Engineer: The site on RelE, an addiction module toxin from an unclassified Helicobacter, sets greasy side chains beside acidic ones, with a strand alongside. How does a nanobody cover the grease while satisfying the charges and backbone groups?

The target sequence is: MSLNPDLVAKFFEIIELMDRINSANLGMPYTKSLNNGLFEIRLKAKSGIARSVFCYFEKNSIVILHTFVKKSQKTPIKDINICIQRKKDLLNEK

The starting nanobody is: QVQLVESGGGSVQAGGSLRLSCAASGSNSNPNLQGWYRQAPGKQRELVAAITRRSILVYADFVKGRFTISRDNAKNTVYLQMNSLKPEDTAVYYCKAKVSDGPDDEGEEVYWGQGTQVTVSS

Analyst: Every structure and binding outcome here is computed, not measured. Numbering runs sequentially along each chain, not by an antibody scheme.

Engineer: In the binder's CDR2, L57 pairs its backbone with target I62 and I64, and V58 rests on target F11 and I64. In CDR3, E108 sits near target E16. What's the predicted binding outcome of L57G/V58W/E108M?

Analyst: A large reduction, with no reliable pose. Glycine may loosen the strand pairing and tryptophan may crowd it, but these mutations can't be separated.

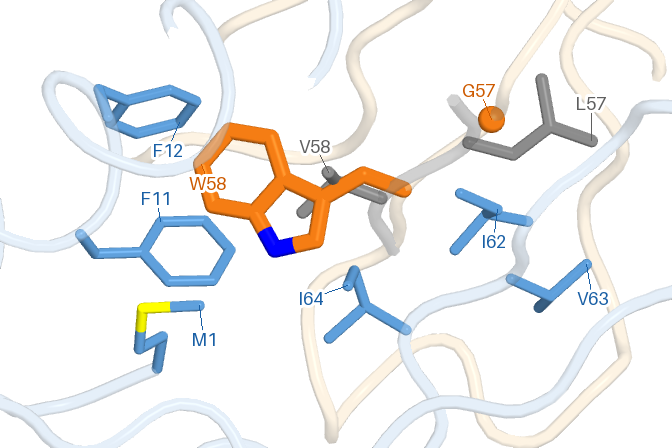
V58W and L57G on the earlier pose near target F11, I62 and I64, with old side chains gray, new ones orange and target residues blue. The close-ups each come from a single predicted structure, whose polar contacts are dashed; the description keeps to bonds found in a majority of the models.

Engineer: Binder T52 hydrogen-bonds to and lies against target D19. Is T52Y a predicted gain-of-affinity substitution?

Analyst: No, modelled affinity falls sharply and no dependable complex forms. Tyrosine probably can't place its hydroxyl where the compact threonine does.

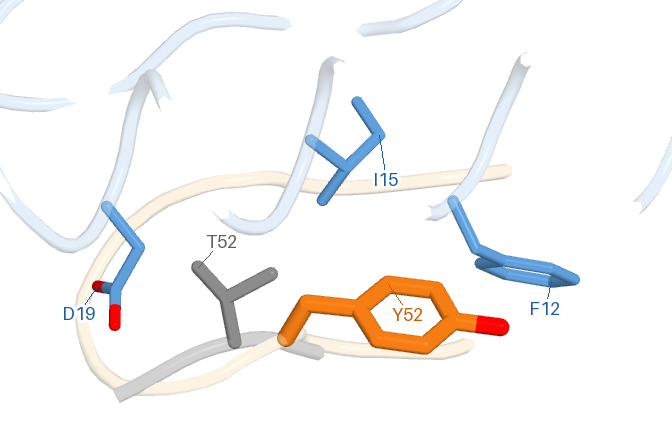
T52Y beside target F12, I15 and D19.

Engineer: Binder L33, in CDR1, touches target F12. S55 grazes target D19, S61 and I62, while I56 nestles against I15, M18, D19 and I62. Is L33M/S55N/I56T expected to bind less well than the current lead, still our starting design?

Analyst: Yes, less well. M33 keeps F12 and N55 pairs with the I62 backbone, but T56 loses M18 and D19. Reduced hydrophobic cover may contribute.

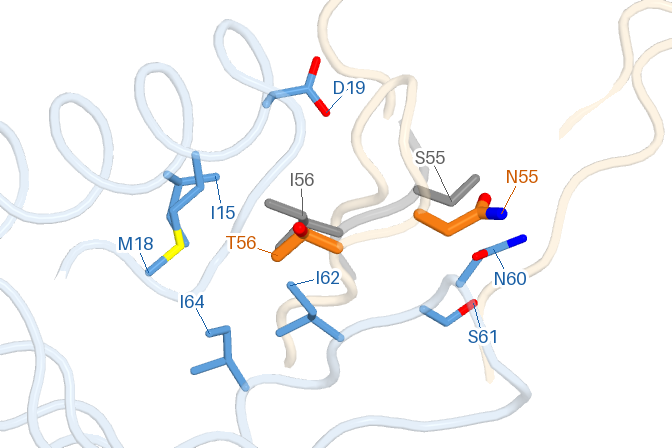
I56T and S55N near target I15, M18, S61 and I62.

Engineer: Binder K98, in CDR3, forms a salt bridge with target E16. Is K98G likely to strengthen binding?

Analyst: No, it probably weakens it. Glycine makes no lasting target contact, and the lost charge pairing is the likely cost.

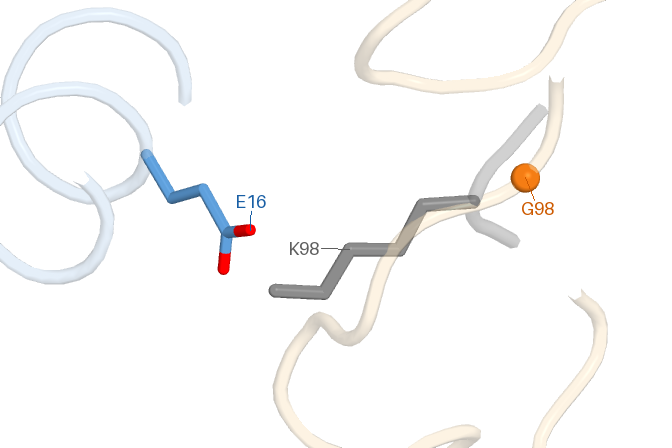
K98G beside target E16.

Engineer: Binder R54 hydrogen-bonds with target D19 and leans on N22. With L33 on F12 and S55 in light contact, does L33K/R54K/S55G compromise predicted recognition?

Analyst: Yes, it does. K33 leaves F12 and only brushes E16, K54 holds D19 but loses N22, and G55 makes little contact. Uncovering the F12 ring is one plausible cause.

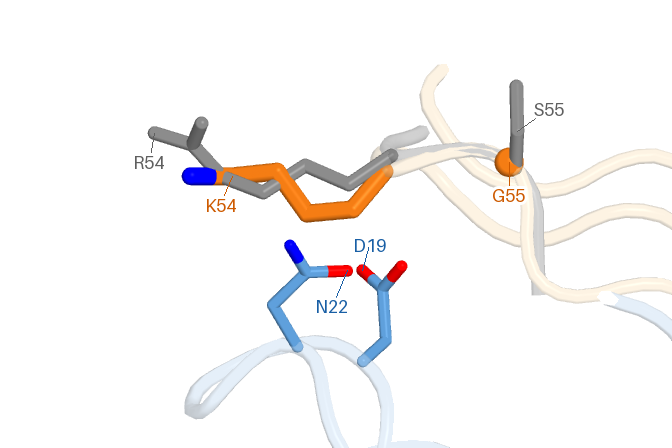
R54K and S55G near target D19 and N22, with the earlier binder laid onto the new pose.

Engineer: Binder R53 skims target D19, R54 bonds to it, and L57 pairs with the strand. Should R53E/R54Y/L57Y be considered a predicted gain-of-binding variant?

Analyst: No, it loses heavily in the model and finds no settled pose. Replacing both arginines, one with an acid, may disfavor the approach to D19.

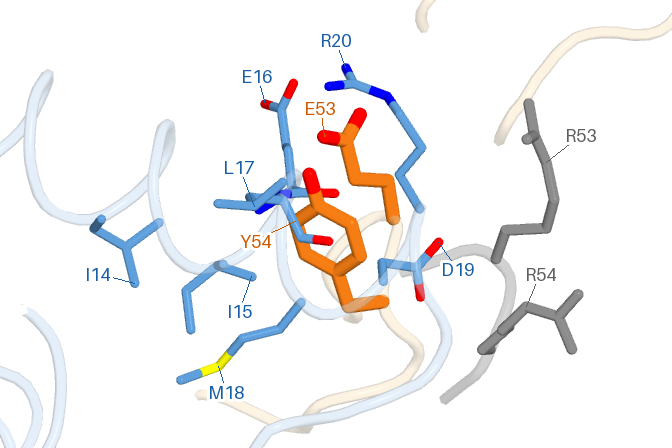
R54Y and R53E on the earlier pose near target E16, D19 and R20.

Engineer: What's the computed outcome of T52N/R54K/L57I, which changes the binder's D19 contacts at 52 and 54 and its strand pairing at 57?

Analyst: A steep reduction, without a credible complex. R54K still docks in another variant, so suspicion falls on T52N, L57I or the combination.

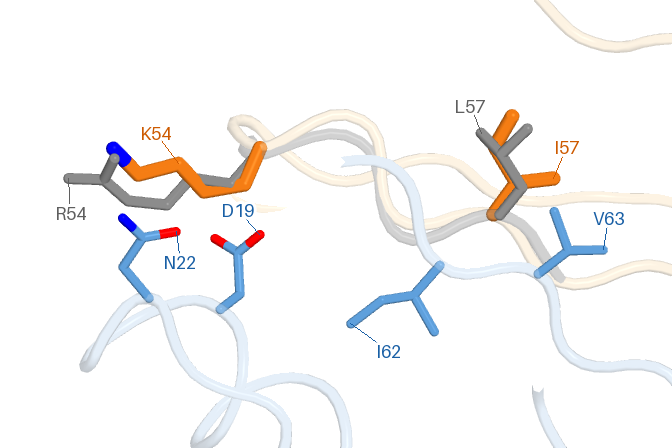
R54K and L57I on the earlier pose near target D19, N22, I62 and V63.

Engineer: Binder R54 holds target D19, I56 covers I15 and M18, and K98 pairs with E16. Does R54Y/I56N/K98E gain predicted affinity?

Analyst: No, it loses a great deal, and the pose is uncertain. Polar asparagine on a greasy patch and glutamate facing E16 could both hurt.

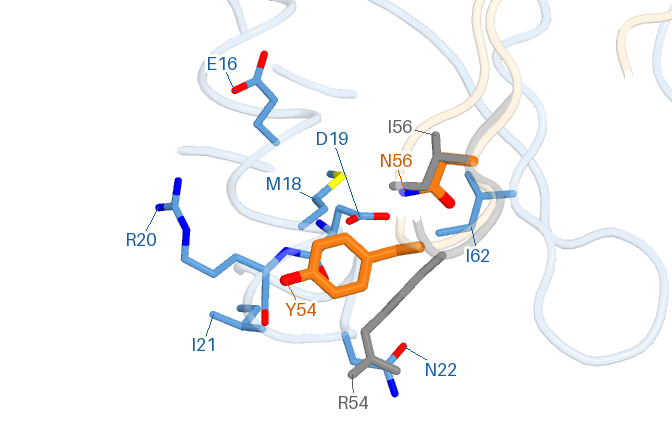
R54Y and I56N on the earlier pose near target M18, D19 and I62.

Engineer: Binder E108 puts its negative charge near target E16. Is E108H expected to bind less well than the current lead?

Analyst: No, it's predicted to bind better and becomes the current lead. H108 has no persistent target contact, so relief of repulsion is the likely benefit. Binder S55 also gains backbone pairing with target I62.

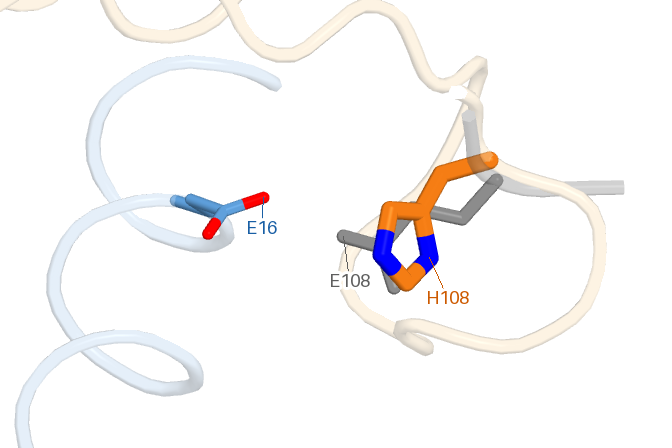
E108H near target E16.

Engineer: Binder R54 contacts target D19 and N22, V58 touches F11 and I64, and S100 has no steady partner. Is R54N/V58Y/S100I likely to strengthen binding?

Analyst: Yes, likely, and all three carry forward. N54 gives up N22 but adds a hydrogen bond to the D19 backbone, Y58 also reaches target M1, and I100 just brushes R20. Better bonding or broader packing could explain it, though no mutation is isolated.

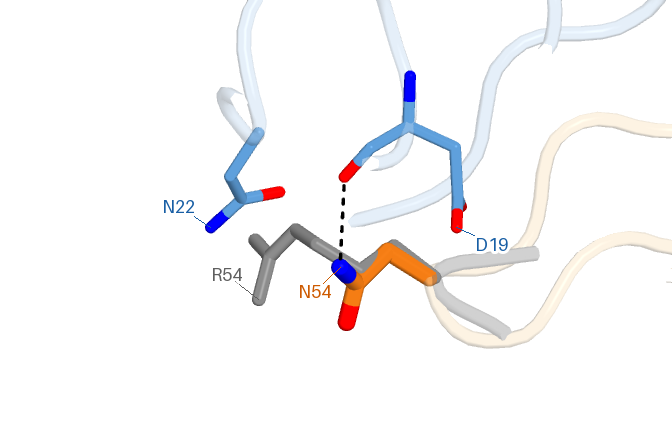
R54N beside target D19 and N22.

Engineer: Binder S55 now bonds to target S61 and I62, I56 spans I15, M18, D19, I62 and I64, and D105 forms a salt bridge with R20. Does S55D/I56L/D105P compromise modelled recognition?

Analyst: Yes, severely, leaving no trustworthy pose. Proline removes the R20 charge partner and constrains CDR3, which may combine badly with the CDR2 changes.

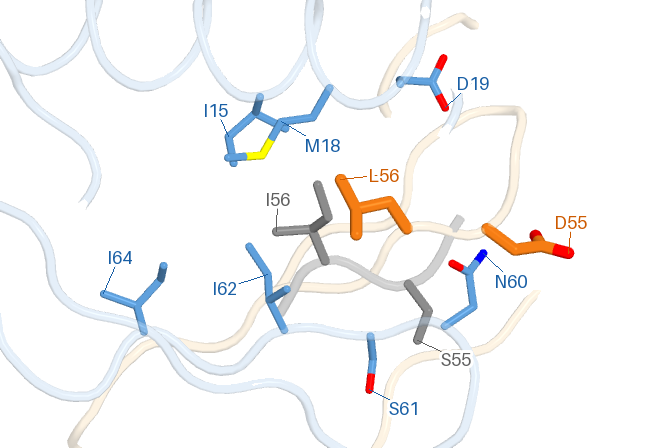
I56L and S55D near target I15, M18, S61 and I62.

Engineer: Besides its backbone pairing, binder L57 lies against target V63. Should L57K count as a predicted gain of binding?

Analyst: No, it's a predicted loss. K57 keeps both the pairing and the V63 contact, so these don't explain it. A charge may suit that nonpolar neighbor less well.

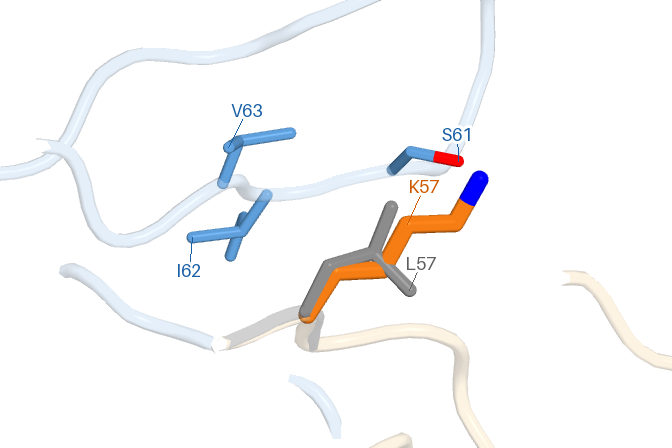
L57K beside target S61, I62 and V63.

Engineer: Binder S55 again starts on target S61 and I62, I56 on the patch around M18, and Y58 on M1, F11 and I64. What's the predicted outcome of S55D/I56L/Y58I?

Analyst: An improvement, making it the current lead. The pose shifts: L56 keeps only M18, I58 covers I15, I62 and I64, and D55 hardly touches the target. Binder L57 now pairs with N60 and I62. Since S55D/I56L fares badly alongside D105P, context matters, and I58 may compensate for the packing that 56 gives up.

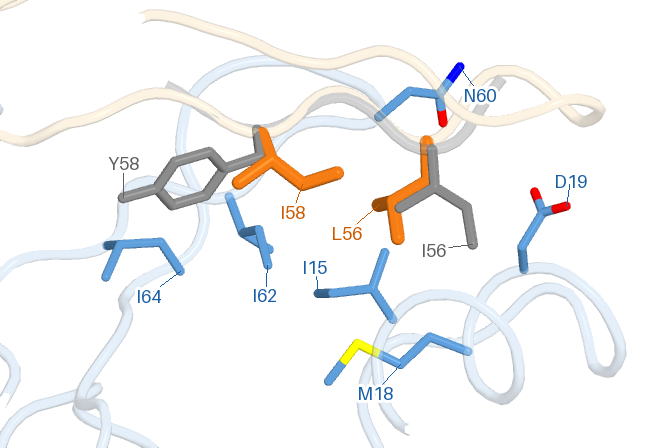
I56L and Y58I near target I15, M18, I62 and I64, with the earlier binder laid onto the new pose.

Engineer: Binder T52 still bonds to target D19, D55 skims D19 and N60, and L57 lies along N60, S61 and I62. Is T52H/D55N/L57N a predicted affinity gain?

Analyst: No, computed affinity drops steeply, with no convincing pose. Histidine may not reproduce threonine's fit at D19, though the other mutations could contribute.

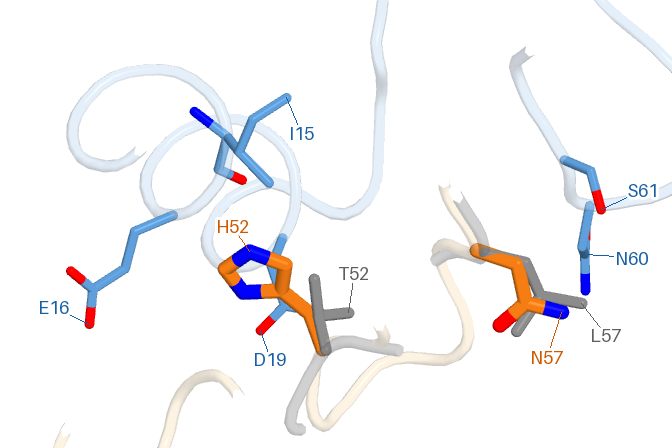
L57N and T52H near target D19, N60 and S61.

Engineer: Binder N54 bonds to target D19, L56 touches M18, and L57 follows the strand. Is N54Y/L56M/L57Y expected to bind less well than the current lead?

Analyst: Yes, far less well, and its placement is unresolved. The aromatic rings may crowd CDR2, but neither is tested alone.

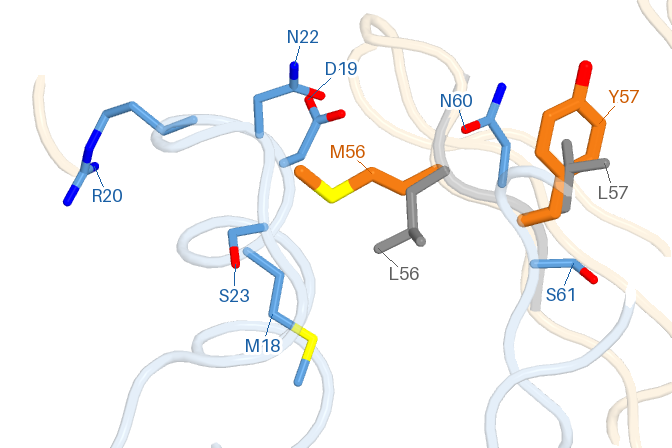
L57Y and L56M on the earlier pose near target M18, N60 and S61.

Engineer: Binder L33 covers target F12, T52 holds D19, and L56 meets M18. Is L33P/T52I/L56H likely to strengthen binding?

Analyst: No, it probably weakens it greatly, and no firm pose emerges. Isoleucine lacks the hydroxyl for D19, while proline and histidine may disturb the hydrophobic contacts.

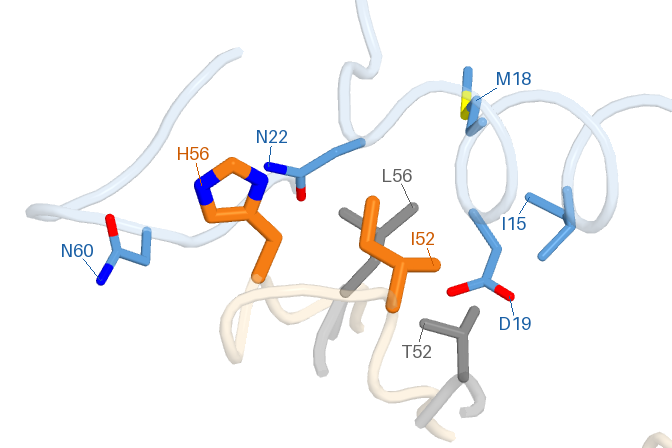
T52I and L56H near target I15, M18 and D19.

Engineer: Beyond T52's bond to target D19, binder D55 grazes D19 and N60, and I100 grazes E16. Does T52N/D55E/I100D compromise predicted recognition?

Analyst: Yes, badly, with no reliable docking. Asparagine may miss threonine's bonding geometry, and the new acid at 100 could repel E16.

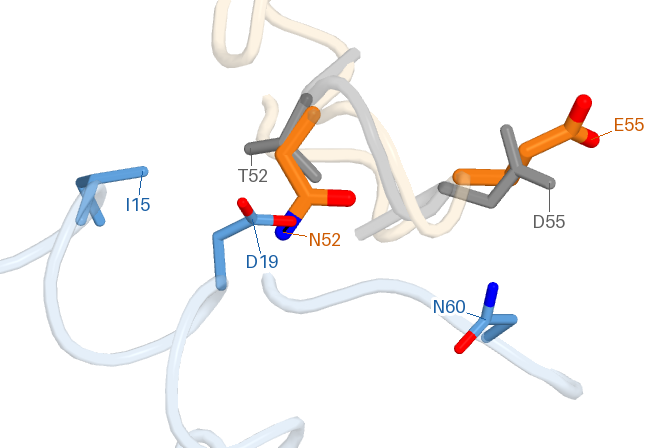
T52N and D55E near target I15, D19 and N60.

Engineer: Binder D55 is lightly engaged, L57 pairs with the strand, and I58 sits on target I15, I62 and I64. Is D55L/L57W/I58R a predicted gain-of-binding variant?

Analyst: No, it's a large predicted loss without a dependable complex. Arginine would put a charge among isoleucines, a plausible penalty, and tryptophan adds bulk beside it.

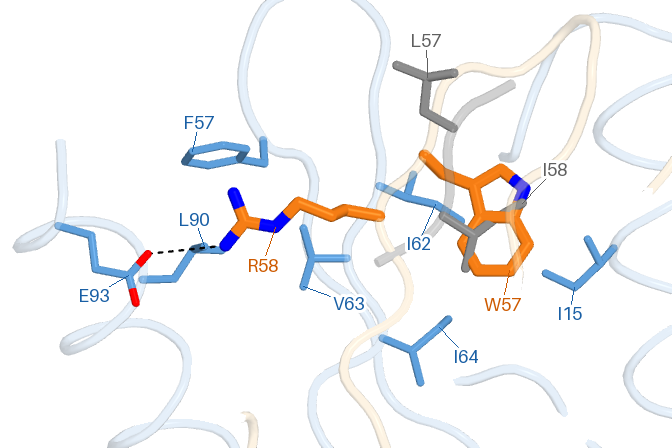
L57W and I58R near target I15, I62, V63 and I64.

Engineer: Which design comes out best overall?

Analyst: The one carrying R54N/S55D/I56L/V58I/S100I/E108H. It has a confidently modelled interface and is predicted to bind far better than the start.

Its sequence is: QVQLVESGGGSVQAGGSLRLSCAASGSNSNPNLQGWYRQAPGKQRELVAAITRNDLLIYADFVKGRFTISRDNAKNTVYLQMNSLKPEDTAVYYCKAKVIDGPDDEGHEVYWGQGTQVTVSS

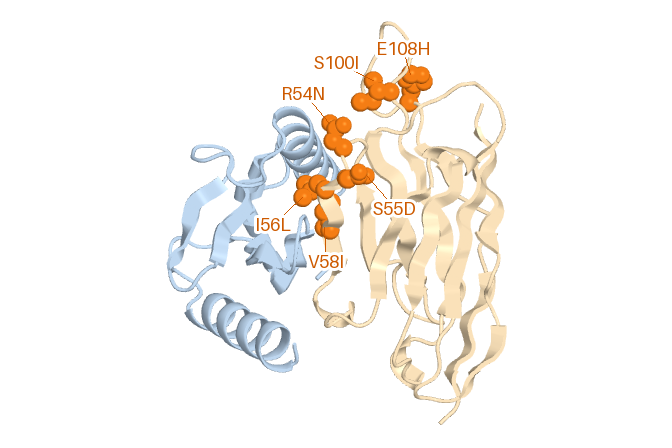
The whole final complex, with the target pale blue, the binder pale orange and side chains that differ from the start as orange spheres.

Engineer: So what does this target want from a binder?

Analyst: The predictions favor backbone pairing along target N60, I62 and I64, supplied by binder L57, Y59 and framework D61. Leucine at 57 outperforms lysine despite the same pairing. They also favor aliphatic cover from binder L33 on target F12, L56 on M18, and I58 on I15, I62 and I64, with 56 and 58 best considered together.

Target D19 is served by small polar side chains, binder T52 and N54. Every variant replacing T52 loses its modelled pose, though only tyrosine is tested alone. Charges should be complementary, with binder K98 facing target E16 and binder D61 facing target R86. The predictions argue against acids near E16, and less firmly, since those mutations come in groups, against polar residues on the greasy patches and aromatic bulk at 54 or 57.